# A nanobody against the replication protein A 32 kDa subunit

The target was the replication protein A 32 kDa subunit from Eutheria.

Target sequence: GPGSANGLTVAQNQVLNLIKACPRPEGLNFQDLKNQLKHMSVSSIKQAVDFLSNEGHIYSTVDDDHFKSTDAE

Starting nanobody, numbered sequentially along the chain: QVQLVESGGGSVQPGESLRLSCQASGRIDRILVMAWYRQAPGKQRELVARILSGGATKYGDSAWGRFTISRDNTRNTVYLQMTSLNVEDTAVYYCNGKILYRDGPPYLEDYWGRGTQVTVSS

This is the structural model for those sequences.
């Protein structure tokens, strides 16, 4: 299905994969997500980030707009 | 300081089941991930299963369809229900926990248990 084998939607996976790929110690920021996911509305990106955070896939780092993945290794 | 303690290992025959438990204790803020890894003699440590704080699971190839990970957040405990065991499942099984701390800049701290032996033999 469109969600994928890991139980996440396509949109959620796109956000997660960008966060995982970021090499910076503070993680990927929300502006980076907006710039790289121009096909998604700001609201859709925020909803994906909120879901991923609530489920434990990601966490906020230096502020509420920087994220790292729990599965980055 | 955090301590992860595994239990439930032992010797069983092929086809039998075991349930492993791992309880975290100590200074625990938010456990984002609890996981089981295993290492057989002469092999690299491999992921068996992990479960996120929201309940989402991921299984390694060796566990697919036979093992179930679950967690009890009220007891800071993770379980691994293993069924249809075979000799290739013989290994030391290690509990792993990733705990988020926010008492300054946030950081994710990685903790390991000492392991519990599972032996499958006739």
């Amino acid at each position: 299905g469109p969600g994928s084998a890991n139980g996440l939607t396509v949109a959620q996976n796109q956000v997660l994969n960008l966060i995982k790929a970021c090499p910076r110690p503070e993680g990927l920021n929300f502006q980076d997500l907006k710039n790289q996911l121009k096909h998604m509305s700001v609201s859709s990106i925020k909803q994906a980030v909120d879901f991923l955070s609530n489920e434990g896939h990601i966490y906020s780092t230096v502020d509420d707009d920087h994220f790292k993945s729990t599965d980055a290794e | 300081q955090v301590q992860l303690v595994e239990s439930g290992g032992g010797s069983v025959q092929p086809g039998e089941s075991l349930r492993l438990s791992c309880q975290a204790s100590g200074r625990i803020d938010r456990i984002l991930v609890m996981a089981w890894y295993r290492q057989a003699p002469g092999k690299q440590r491999e992921l068996v299963a992990r479960i996120l704080s929201g309940g989402a699971t991921k299984y390694g190839d060796s566990a697919w369809g036979r093992f179930t990970i679950s967690r009890d957040n009220t007891r800071n405990t993770v379980y691994l229900q293993m069924t249809s065991l075979n000799v290739e499942d013989t290994a030391v099984y290690y509990c792993n926990g990733k705990i988020l701390y926010r008492d300054g800049p946030p950081y994710l701290e990685d903790y390991w248990g000492r392991g519990t032996q599972v032996t499958v033999s006739s």

All structures and effects on binding described here were predicted by computer, and none was measured.

## L100I

In the first trial, isoleucine replaced the binder's Leu100, a CDR3 residue that lay against target Tyr59. The L100I variant showed essentially unchanged predicted binding. Ile100 still met Tyr59, although the binder's Pro106 lost contact with target Thr61. Either aliphatic side chain apparently suited the aromatic ring. The starting design remained the parent sequence, the best so far and the basis for the next replacement.

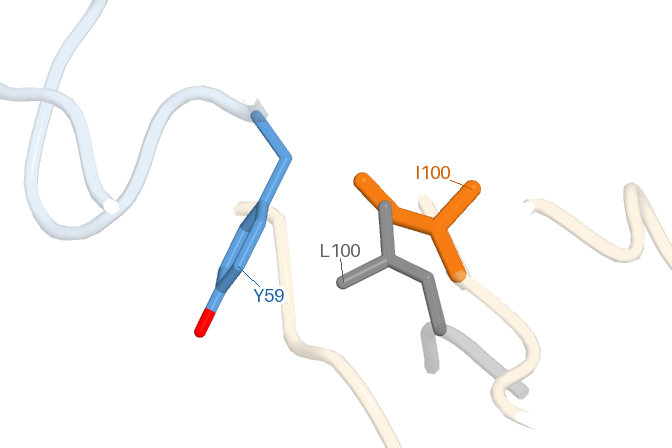
L100I beside target Tyr59, with the old side chain in gray, the new one in orange and target residues in blue. Each close-up shows one of several predicted models, with close polar atoms joined by dashes; only those that persist from model to model count as bonds in the text.

## L32G

Leu32, in the binder's CDR1, rested on target Tyr59 and Thr70 and was replaced with glycine. In terms of predicted binding, L32G made the binder far inferior to the parent sequence. No reliable bound arrangement emerged. Removing the side chain probably took away important nonpolar contact and may also have loosened the loop.

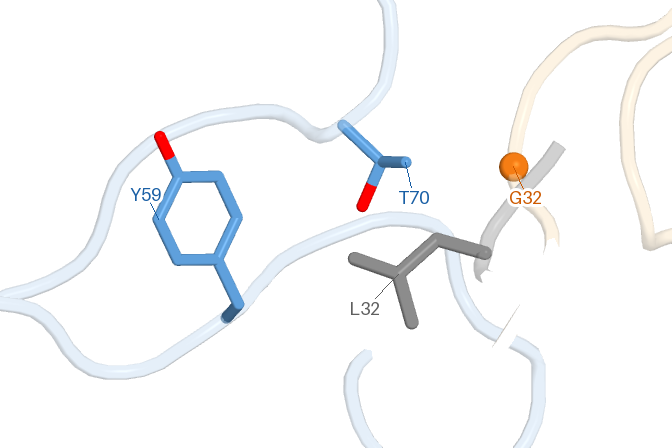
L32G with target Tyr59 and Thr70.

## G54S

The binder's Gly54, in CDR2, formed a backbone-to-backbone hydrogen bond with target Glu55. When serine was introduced there, the modelled complex was weaker. The variant could not be placed on the target with confidence. Glycine allows close approaches and backbone angles that other residues disfavor, so even a small side chain may have disturbed this pairing.

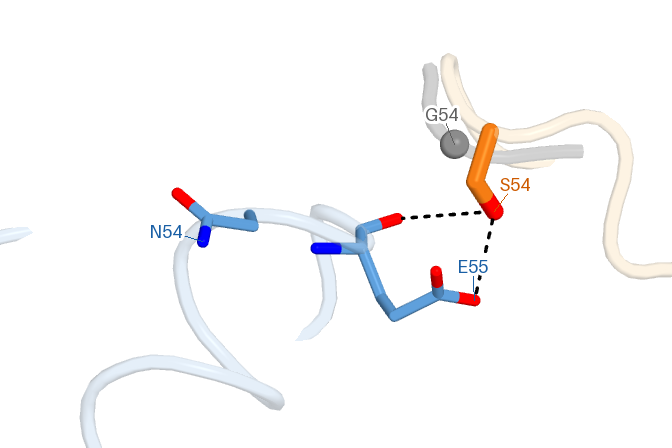
G54S with target Asn54 and Glu55.

## L32V

This trial shortened the binder's Leu32, which touched target Tyr59 and Thr70, to valine. In the model, L32V rendered the binder about as sticky toward the target as before, and it was not kept. Val32 reached Thr70 but not Tyr59. The binder's Val33 also lost Thr70, while its Arg30 gained a hydrogen bond to the backbone of target Ser53. These changes may have offset one another.

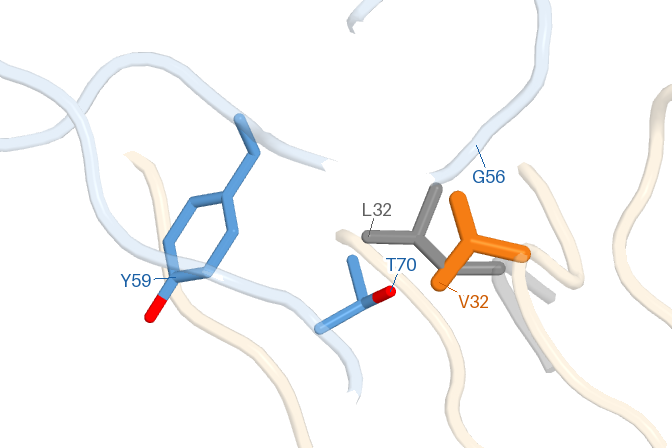
L32V with target Gly56, Tyr59 and Thr70.

## G54P

Proline replaced the binder's Gly54, the backbone partner of target Glu55. The G54P variant showed greatly reduced predicted binding, and its position on the target was uncertain. Proline restricts the backbone and has no amide hydrogen to donate, either of which could have disrupted the pairing more than serine did.

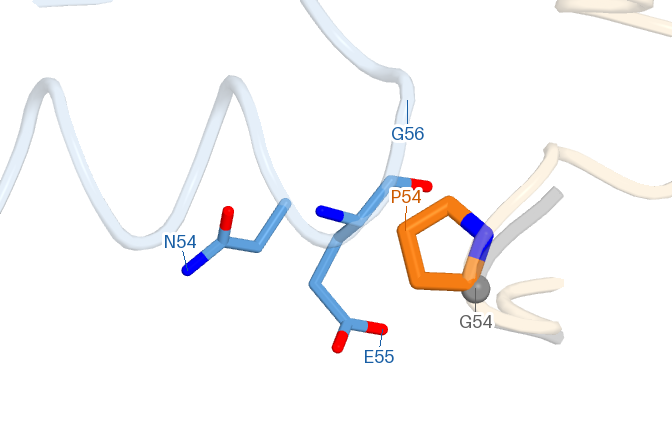
G54P, laid onto the parent's pose, with target Asn54, Glu55 and Gly56.

## K98E

The binder's Lys98, in CDR3, only grazed target Thr70, and this replacement reversed its charge. For binding the target, K98E presumably made the binder inferior to the parent sequence. The prediction gave no dependable pose. A glutamate here may have been repelled by the acidic end of the target, which includes Asp71 and Glu73.

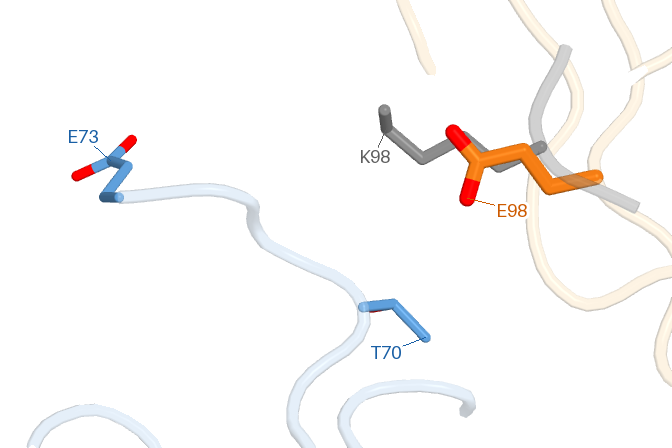
K98E with target Thr70 and Glu73.

## G55K

The binder's Gly55, in CDR2, had no consistent contact with the target. When lysine was introduced, the predicted complex was tighter, and G55K became part of the parent sequence.

Lys55 made no consistent contact either, but the binder's Arg30 gained a hydrogen bond to the backbone of target Ser53. That bond had also appeared with L32V without a net benefit, so the contacts did not fully explain the result. Added positive charge facing an acidic site, or a change in loop preference, may have contributed.

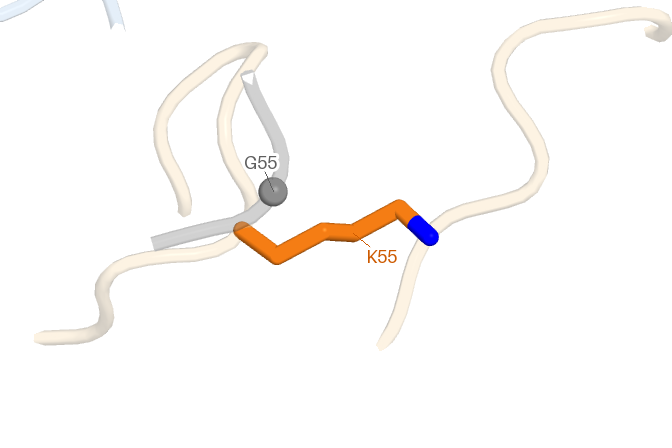
G55K, with no target residue close enough to be drawn.

## G54P alongside Lys55

Proline was tried again at the binder's Gly54, which still paired with the backbone of target Glu55, now with Lys55 next door. In the prediction, G54P rendered the binder much less sticky toward the target. Once more no trustworthy pose emerged, suggesting that the neighboring lysine had not eased the backbone requirements at position 54.

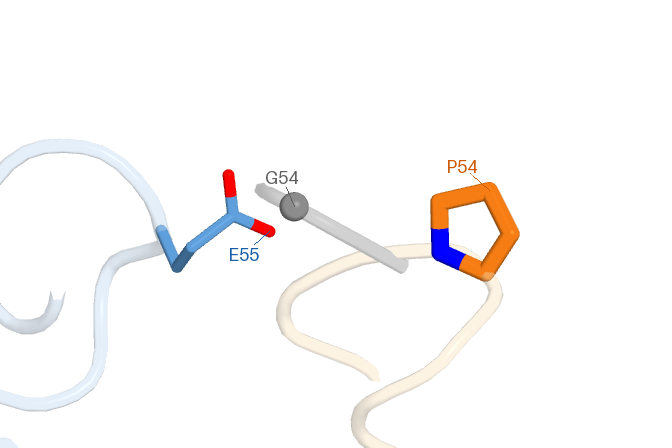
G54P in the Lys55 background, laid onto the parent's pose, with target Glu55.

## L52F

The binder's Leu52, in CDR2, leaned on target His57 and was replaced with phenylalanine. The L52F variant showed reduced binding in the model. Phe52 contacted target Gly56 instead of His57. The larger, rigid ring probably could not settle where leucine had fitted.

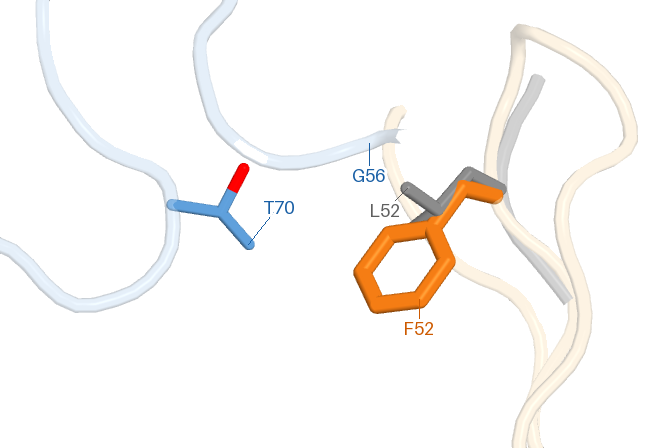
L52F with target Gly56 and Thr70, the parent binder laid onto the new pose.

## V33I

In the current parent sequence, CDR1 Val33 made only marginal contact with target Thr70. Isoleucine added one carbon to it. In terms of expected binding, V33I left the binder inferior to the parent sequence. Ile33 did sit more fully against Thr70, so the contacts did not account for the loss. The extra bulk may have crowded neighboring residues.

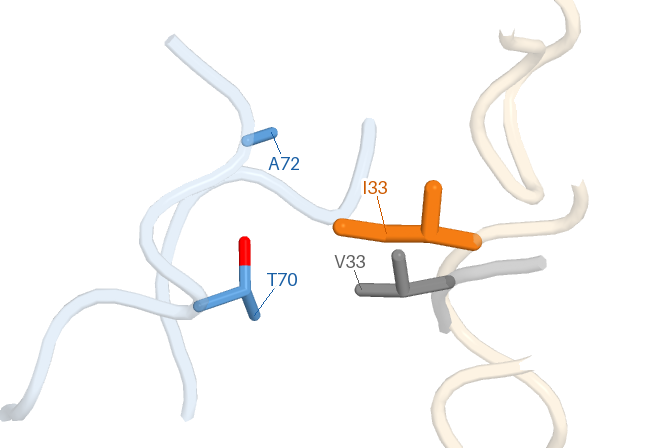
V33I with target Thr70 and Ala72.

## A56Y

The binder's Ala56, in CDR2, just brushed target His57. When tyrosine was introduced, the computed complex was weaker. Tyr56 reached both Asn6 and His57 of the target, so additional contact again brought no benefit. The cause was unclear, though fitting a large ring at this polar edge may have cost more than it returned.

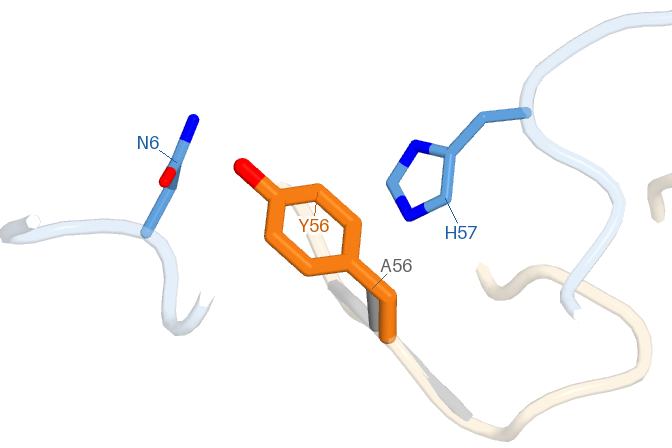
A56Y with target Asn6 and His57.

## L32I

The binder's Leu32, lying against target Tyr59 and Thr70, was replaced with its isomer isoleucine. As modelled, L32I rendered the binder less sticky toward the target. Ile32 kept Thr70 and lost Tyr59. Valine had done the same without a clear penalty, albeit before Lys55 was present, so the missing contact was not a sufficient explanation. Isoleucine's combination of length and branching near the backbone may have fitted poorly.

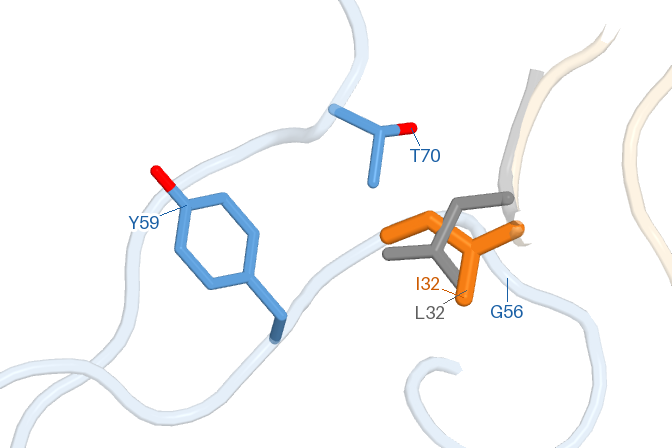
L32I with target Gly56, Tyr59 and Thr70.

## L52H

Histidine replaced the binder's Leu52, the residue resting on target His57. The L52H variant showed reduced predicted binding. His52 kept the His57 contact and added a hydrogen bond to the backbone of target Gly56. The new bond presumably did not repay the cost of moving a polar ring out of water into a space suited to leucine.

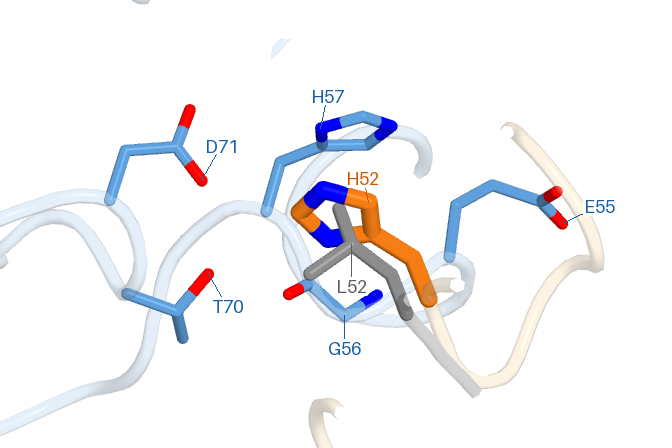
L52H with target Glu55, Gly56, His57, Thr70 and Asp71.

## L52V

This trial shortened the binder's Leu52, still against target His57, to valine. In terms of modelled binding, L52V made the binder far inferior to the parent sequence, and no convincing bound arrangement was found. Valine may have been too short to reach His57. Together with the two rings, this suggested that the position depended on leucine's length and shape as well as its nonpolar character.

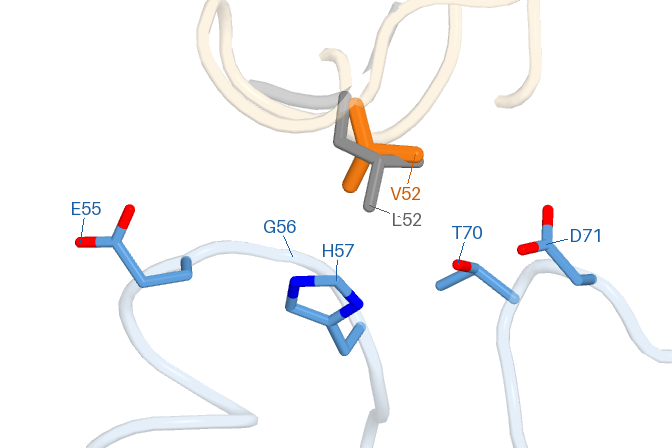
L52V, laid onto the parent's pose, with target Glu55, Gly56, His57, Thr70 and Asp71.

## S53L

The binder's Ser53, in CDR2, lightly touched target Asn54, Glu55 and Gly56. When leucine was introduced, the predicted complex was tighter, and S53L joined G55K in the parent sequence.

Leu53 itself only skimmed target Asn54 and Glu55. The new interaction lay in CDR3, where the binder's Arg102 formed a salt bridge with target Asp64. The benefit may therefore have been indirect, through a small shift in how the nanobody sat.

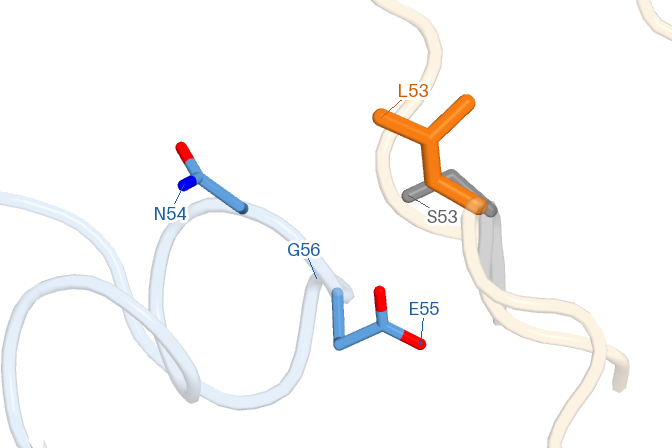
S53L with target Asn54, Glu55 and Gly56.

## L53R

The binder's new Leu53, in slight contact with target Asn54 and Glu55, was replaced with arginine. In the model, L53R rendered the binder stickier toward the target, and the variant became the parent sequence.

Arg53 hydrogen-bonded to both the side chain and the backbone of target Asn54, and its own backbone paired with that of target Glu55. The binder's Leu52 gained contact with target Gly56, while its Leu32 lost Tyr59. These target asparagine and glutamate residues end a helix, where exposed carbonyl groups tend to welcome hydrogen-bond donors and positive charge. That probably suited arginine better than leucine.

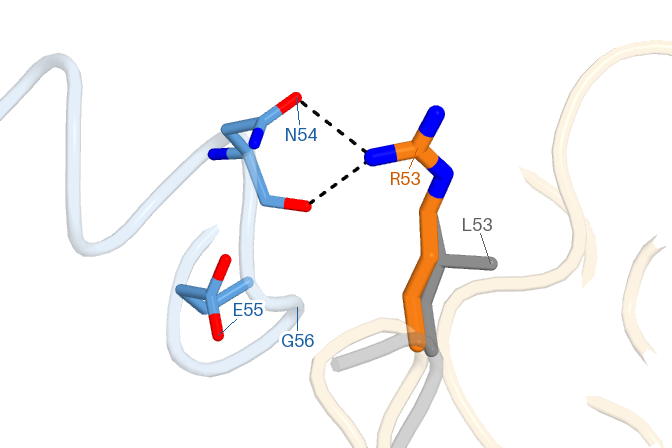
L53R with target Asn54, Glu55 and Gly56.

## R50K

The binder's Arg50, in CDR2, formed a salt bridge with target Asp71 and was replaced with lysine. The R50K variant showed reduced predicted binding. Lys50 still made the salt bridge, so charge alone was apparently not enough. Arginine's longer reach and flat guanidinium group, which can donate several hydrogen bonds, may have engaged the carboxylate better.

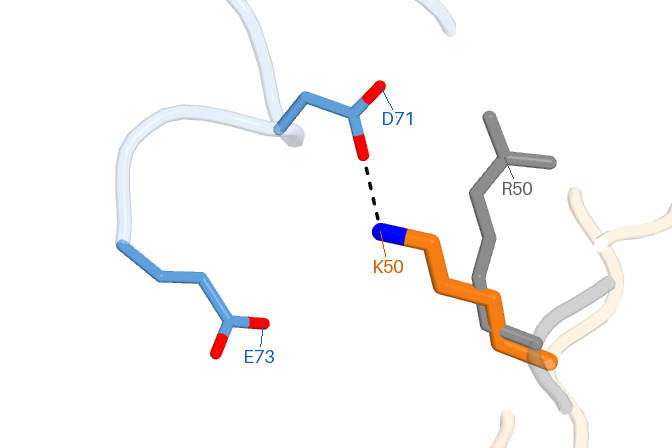
R50K with target Asp71 and Glu73.

## The final design

The best design carried two replacements relative to the start, G55K and S53R, the latter reached by way of leucine. It was predicted to bind far better than the starting nanobody, although its modelled interface was only moderately certain.

Final sequence: QVQLVESGGGSVQPGESLRLSCQASGRIDRILVMAWYRQAPGKQRELVARILRGKATKYGDSAWGRFTISRDNTRNTVYLQMTSLNVEDTAVYYCNGKILYRDGPPYLEDYWGRGTQVTVSS

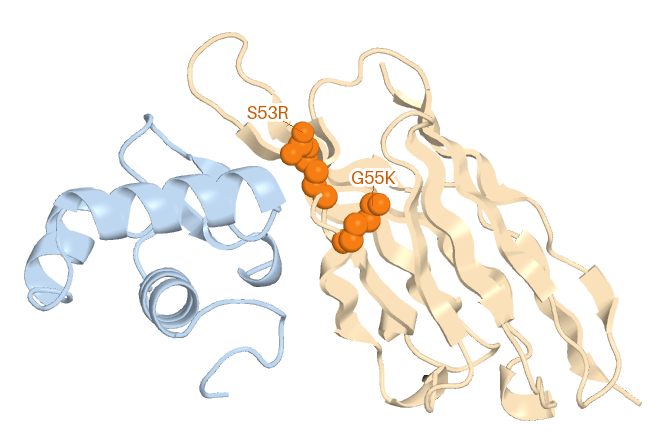
The whole final complex, with the target in pale blue, the binder in pale orange and the side chains that differ from the start as orange spheres.

## What the predictions favored

The predictions favored a close backbone fit between CDR2 and target Asn54 and Glu55. Arginine did best at binder position 53, where it added hydrogen bonds, and glycine did best at 54, where serine hurt and proline hurt far more.

The nonpolar contacts favored aliphatic side chains of the right shape. In the final model, the binder's Leu52 met target Gly56 and His57, and its Leu32 met Gly56 and Thr70, with Val33 also on Thr70. The binder's Leu100 and Leu108 covered target Tyr59, and its Pro106 lay against target Ser60, Thr61 and Asp63. No alternative tried matched leucine at 52, whereas valine at 32 and isoleucine at 100 were tolerated in the starting design.

Around these contacts, the acidic site appeared to favor positive charge. The binder's Arg50 paired with target Asp71 and its Arg102 with target Asp64, while its Lys55 helped without steady contact. The binder's Asp110 remained near the like-charged target Glu73, a possible repulsion that no trial tested.

Besides replacing the binder's Gly54 or Leu52, the changes to avoid were glycine or isoleucine at 32, glutamate at 98, lysine at 50, and the added bulk of isoleucine at 33 or tyrosine at 56. An extra contact alone did not reliably improve predicted binding.